The target is the bacterial ATP synthase epsilon chain: MKTFQLDIVTPRQLFYSGPAEQLSFQSVDGSYGVLPGHEPTLTALSEGEVSFVVDGEWRYAVTSDGFVEIMPGYVRMLTMAAVRPEDIDAQRAQRAKERAQEQLKHQQNQQDYFRSQAALARALTRLKYARRKSS

The starting binder is a nanobody, numbered sequentially along its chain: QVQLQESGGGLVQAGGSLRLSCAASGRTFSIKIVGWFRQAPGTEREFVAAIDWSEGYAYYADSVKGRFTISIDKAKNTVYLQMNSLKPEDTAVYYCAALASIGGGGSYLYWGQGTQVTVSS

Folding the sequences together gives this model.
Amino acid sequence: MKTFQLDIVTPRQLFYSGPAEQLSFQSVDGSYGVLPGHEPTLTALSEGEVSFVVDGEWRYAVTSDGFVEIMPGYVRMLTMAAVRPEDIDAQRAQRAKERAQEQLKHQQNQQDYFRSQAALARALTRLKYARRKSS
Amino acid sequence: QVQLQESGGGLVQAGGSLRLSCAASGRTFSIKIVGWFRQAPGTEREFVAAIDWSEGYAYYADSVKGRFTISIDKAKNTVYLQMNSLKPEDTAVYYCAALASIGGGGSYLYWGQGTQVTVSS
């Protein structure tokens, strides 16, 4: 089965690194699809749903804006935030806990921190609607 | 529209340092992410580093981690790439790119003209 190397990278972590059979993401012109052997392309990543196939099974992420570097044997997706839809409630709970702990120590920056998380929350909300349409 | 002007390229000895600048003009309030890419002769353009315009989070290619630092001066609408411990394999044309909002909710990727970096052994 043909695959390409897929890396989904955020400032905090390597969200996914491994083989993929197929990738779909949101770009300036709507949904964009990638298969193995795709011609070299560098394009925009718009916040929203990303879907890809690993071992015949679909996997999903919600991402913010970024870049996608596409080559015949690999794709590198660079984004500010990425999360699996099934982990949304757990990740929200963990981030709320981390914010509360930081706020006990660093009360001056609370509004700036919430602004960053609000952007991710808006992207997650859009993903829920987008998944219903693409399914 | 967004216009990008790279500067700071040149010839440097291996082990040396060089600082690239990417000055943005036009609708700079619409910029979301600025990145650096490079292309050596006979190769495809590859990612080097990028920075989030509003919050300053940075991303690096594995080949440059620990040697290159990307930063932003919002007051000057300029993004910098500090390149330390340079190697001959870093020789390339370096391009600045900006992902920016356009009217109607979309985004567009703008490119600079490129600046040559040559690292001699």

None of these binders has been made or assayed, so all structures and effects on binding are predictions.

The first variant carries A97→W in the nanobody's CDR3, and its predicted binding is weaker than that of the starting design. Neither can be placed on the target with confidence, so contacts cannot explain the difference. The starting design remains the parent.

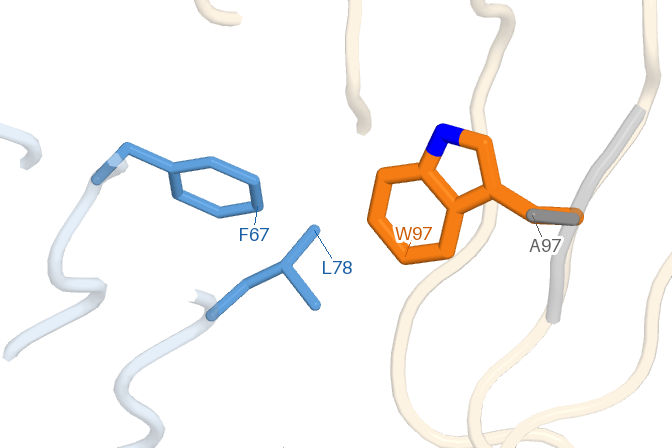
A97→W near target F67 and L78, with the old binder laid onto the new pose, the old side chain gray, the new one orange and target residues blue. Each close-up shows one of several predicted models, with close polar atoms joined by dashes; the discussion ignores those that don't recur across predictions.

G106→R, also in CDR3, is predicted to stabilize the complex. The nanobody now takes up a well-defined position, with R106 just grazing target V28 and S46. So light a contact hardly explains the gain; replacing a flexible glycine may also steady the loop. This variant becomes the parent.

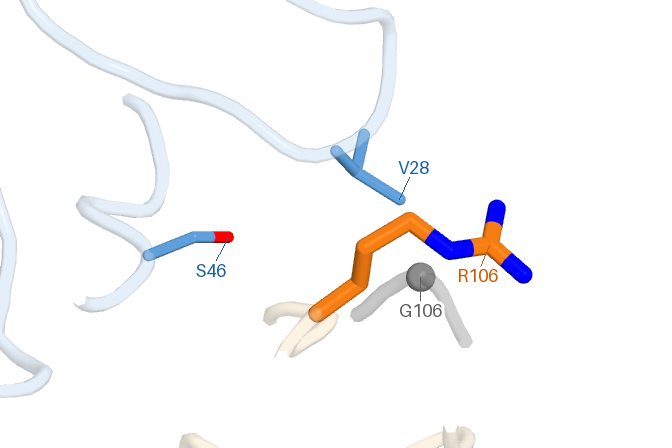
G106→R with target V28 and S46.

With D52→Y + Y59→K + L109→Y, predicted binding is much weaker. In the parent, CDR2 residue D52 rests against target M80, its neighbor Y59 covers target T10, P11 and L78, and CDR3 residue L109 meets target T43. The variant has no reliable binding mode. Added bulk or a charge on this largely nonpolar surface could be responsible, but the mutations cannot be judged separately.

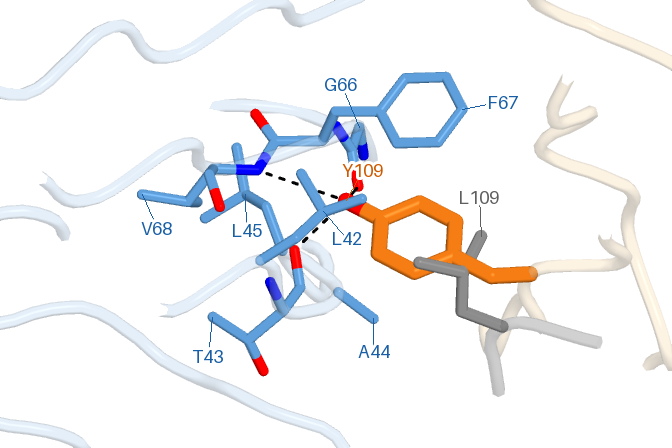
L109→Y with target L42 through L45 and G66 through V68.

L99→R + S107→L + L109→W is predicted to destabilize the complex greatly. The parent's L99 lies against target A44, D65 and G66, its S107 hydrogen-bonds to target D65, and its L109 contacts T43. Enlarging all three may crowd CDR3, and leucine lacks serine's hydroxyl. The model finds no dependable placement, and the parent is kept.

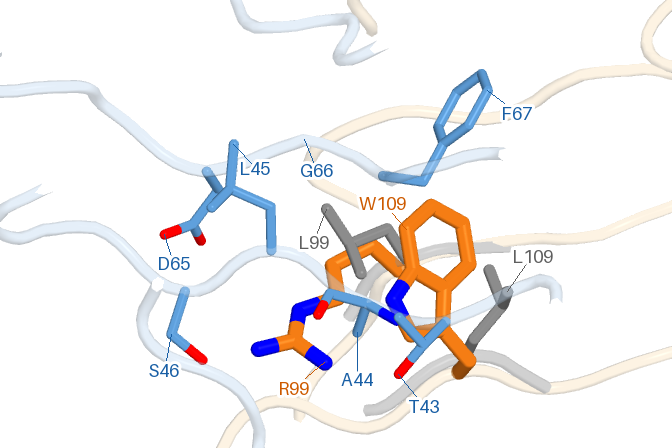
L99→R and L109→W laid onto the parent's pose, with target T43 through S46 and D65 through F67.

G104→R leaves predicted binding essentially unchanged. Neither glycine nor arginine makes a lasting target contact from this CDR3 position. Elsewhere, binder Y59 gains a hydrogen bond to the backbone of target M80, without apparent benefit. The mutation is not kept.

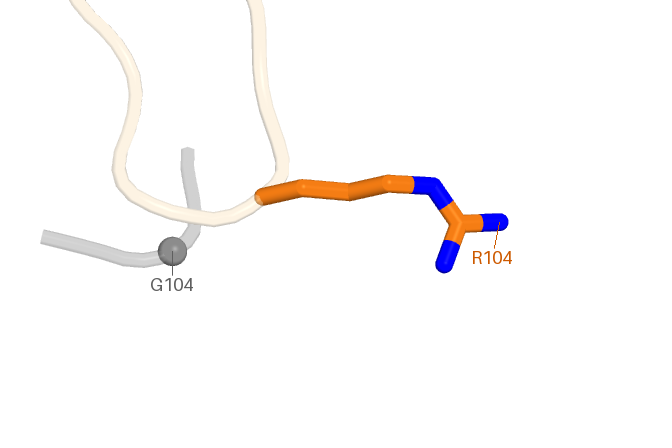
G104→R, with no target residue close enough to be drawn.

For L99→Y alone, predicted binding is far weaker. Leucine's contacts with target A44, D65 and G66 give way to an uncertain binding mode. A plausible inference is that the space beside these residues is too shallow for an aromatic ring.

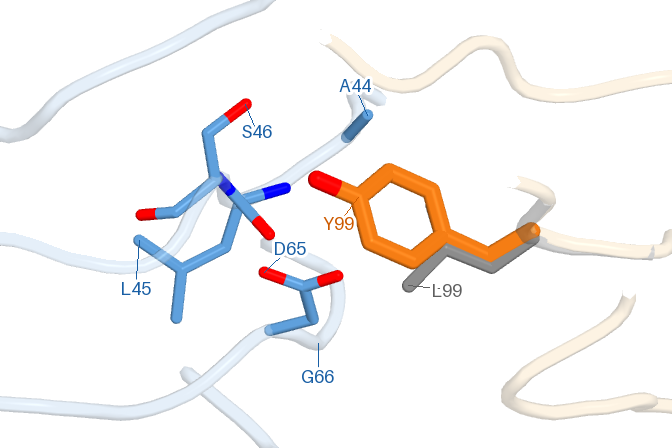
L99→Y laid onto the parent's pose, with target A44, L45, S46, D65 and G66.

The CDR2 mutation E55→D is predicted to destabilize the complex severely. E55 has no persistent contact with the target, and aspartate keeps the charge while being only one methylene shorter. Even so, the variant cannot be positioned reliably, a result the contacts leave unexplained.

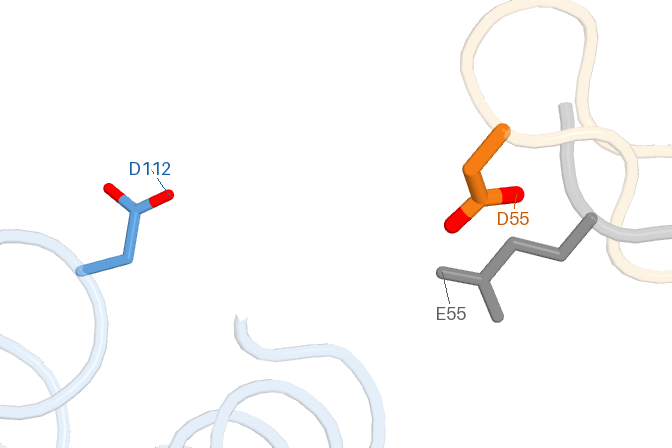
E55→D with target D112.

K32→Y, in CDR1, makes predicted binding much weaker. The parent's lysine lies against target D65 and forms a salt bridge with it, whereas the tyrosine variant has no clear position on the target. A rigid, neutral ring probably suits this acidic spot less well than a flexible, positive side chain.

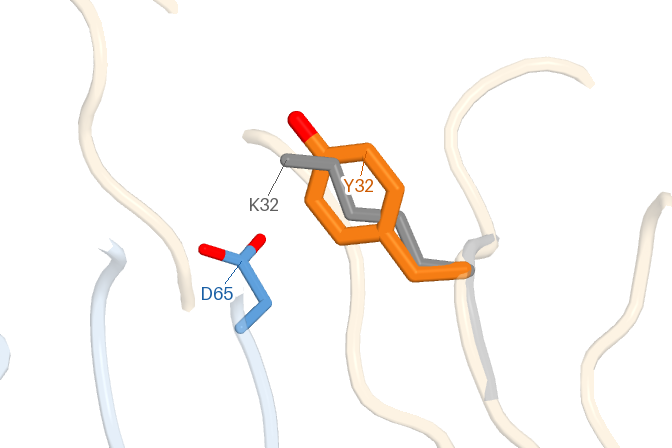
K32→Y laid onto the parent's pose, with target D65.

The combination K32→Y + L99→F + R106→V is predicted to destabilize the complex strongly. It replaces the lysine paired with target D65, the leucine beside A44 and G66, and the arginine near V28 and S46, leaving no trustworthy binding mode. Since K32→Y causes a large loss alone, little can be learned about the other two mutations.

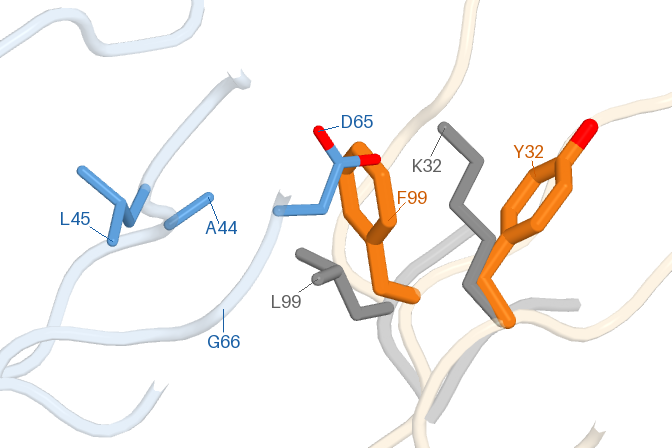
L99→F and K32→Y laid onto the parent's pose, with target A44, L45, D65 and G66.

With I33→N in CDR1, predicted binding stays about the same. Asparagine rests on target F67 as isoleucine does, and binder Y59 again picks up a hydrogen bond to the target M80 backbone. The position apparently tolerates a polar side chain of similar size, but the parent keeps I33.

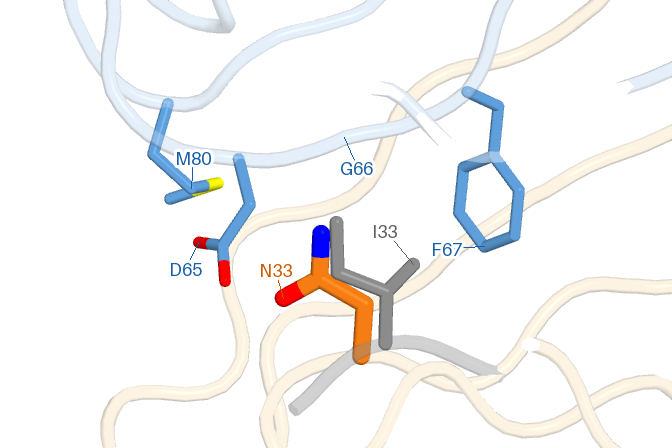
I33→N with target D65, G66, F67 and M80.

Y59→S gives far weaker predicted binding, and the nanobody's placement becomes uncertain. Serine retains a hydroxyl but lacks the ring that covers target T10, P11 and L78. This suggests that nonpolar bulk is what the position contributes.

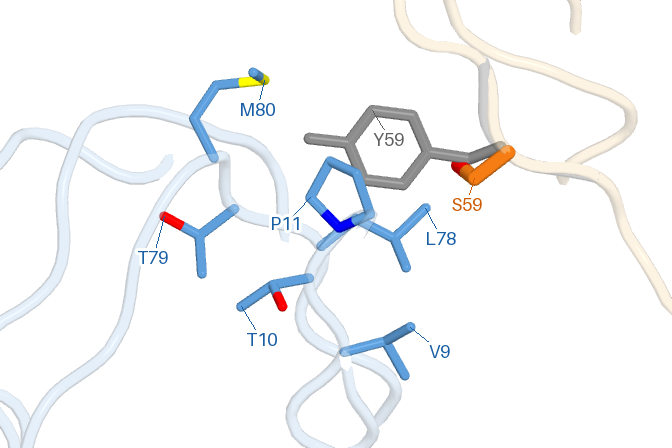
Y59→S laid onto the parent's pose, with target V9 through P11 and L78 through M80.

S107→L on its own is predicted to destabilize the complex. Leucine sits against target S46 and D65, but serine's hydrogen bond to D65 is gone. Binder K32 also loses its packing against D65, and binder Y108 its packing against target V28. The larger, nonpolar side chain seems to cost a polar partnership and disturb its neighbors.

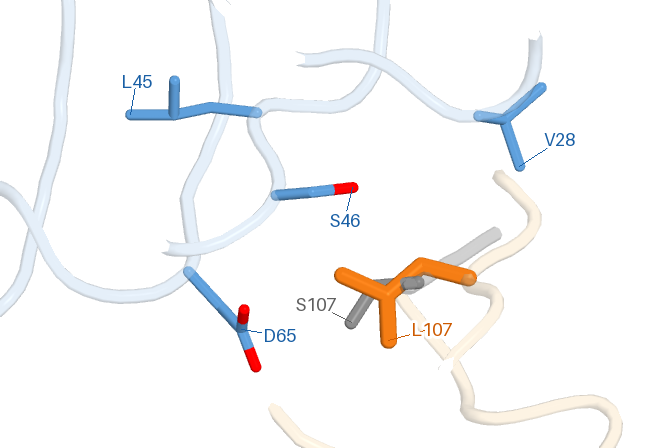
S107→L with target V28, L45, S46 and D65.

When the mutation is Y59→G, predicted binding is much weaker. Glycine has no side chain to lay over target T10, P11 and L78, and no convincing binding mode remains. As with serine, the likely cause is that this patch is left uncovered.

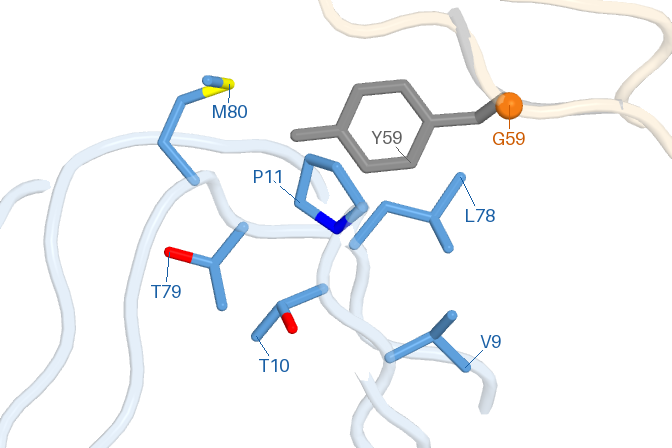
Y59→G laid onto the parent's pose, with target V9 through P11 and L78 through M80.

A58→T + L99→V + G104→R is predicted to stabilize the complex greatly. Binder positions 58 and 104 make no steady target contact before or after. V99 keeps leucine's contact with target A44 but trades D65 and G66 for F67, which binder A97 now reaches too. The smaller valine may let CDR3 settle closer to that ring, consistent with the loss seen for tyrosine. Still, although G104→R alone is neutral, no variant separates L99→V from A58→T.

Binder K32 loses its salt bridge to target D65 here, so that bond appears dispensable, and the earlier cost of K32→Y may owe something to shape. All three mutations pass into the new parent.

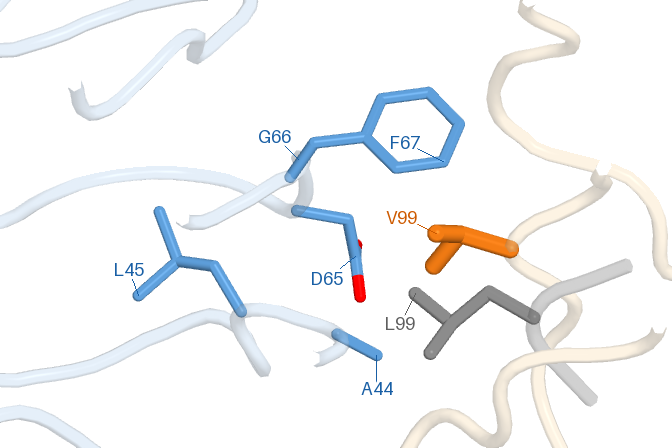
L99→V with target A44, L45, D65, G66 and F67.

With Y59→I, predicted binding is stronger. In this parent, tyrosine contacts target T10, P11 and L78 and hydrogen-bonds to the T79 backbone. Isoleucine gives up that bond, keeps the packing and extends it to target V9 and M80. Together with the serine and glycine variants, this suggests that nonpolar coverage matters more here than a hydroxyl or an aromatic ring. The mutation is retained.

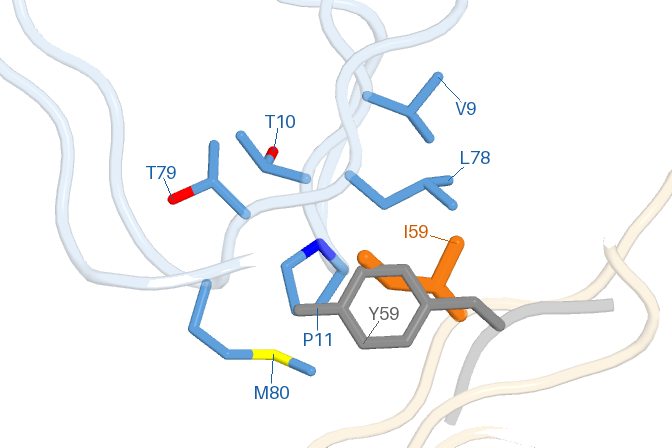
Y59→I with target V9 through P11 and L78 through M80.

The best design overall carries A58→T + Y59→I + L99→V + G104→R + G106→R. It has a confidently modelled interface and far stronger predicted binding than the starting nanobody.

Its sequence is: QVQLQESGGGLVQAGGSLRLSCAASGRTFSIKIVGWFRQAPGTEREFVAAIDWSEGYTIYADSVKGRFTISIDKAKNTVYLQMNSLKPEDTAVYYCAAVASIGRGRSYLYWGQGTQVTVSS

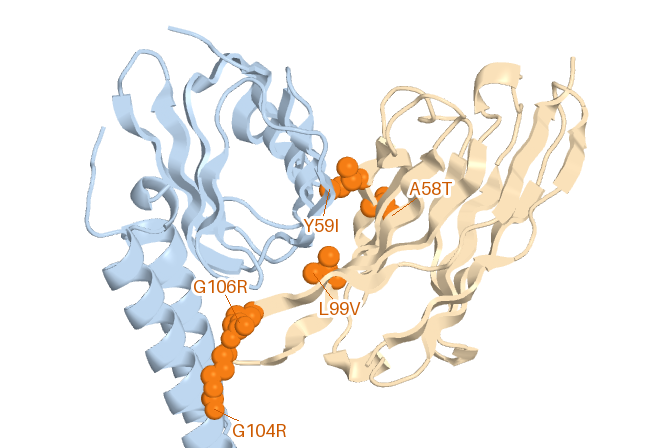
The whole final complex, with the target pale blue, the binder pale orange and side chains that differ from the start as orange spheres.

The predictions favor a binder that fits closely over the target's largely nonpolar strands. Target F67 is central, contacted by binder I33, F37, A97, V99 and L109. Position 99 appears to suit a compact aliphatic side chain, while position 59 suits a substantial hydrophobic one, isoleucine being the best tried against target V9, T10, P11, L78 and M80. The framework contributes as well: binder F37, R45 and W111 lie against target L42, and binder F47 contacts L78 and makes a backbone hydrogen bond to E69.

Around target D65, the predictions favor lysine at binder position 32 and a small hydrogen-bonding residue at 107, where serine bonds to D65 and, through a backbone interaction, to S46. They also favor arginine at 106, which in the best design hydrogen-bonds to the target V28 backbone. They disfavor tyrosine at 32 or 99, leucine at 107, very small residues at 59 and, for reasons the contacts do not reveal, tryptophan at 97 and aspartate at 55.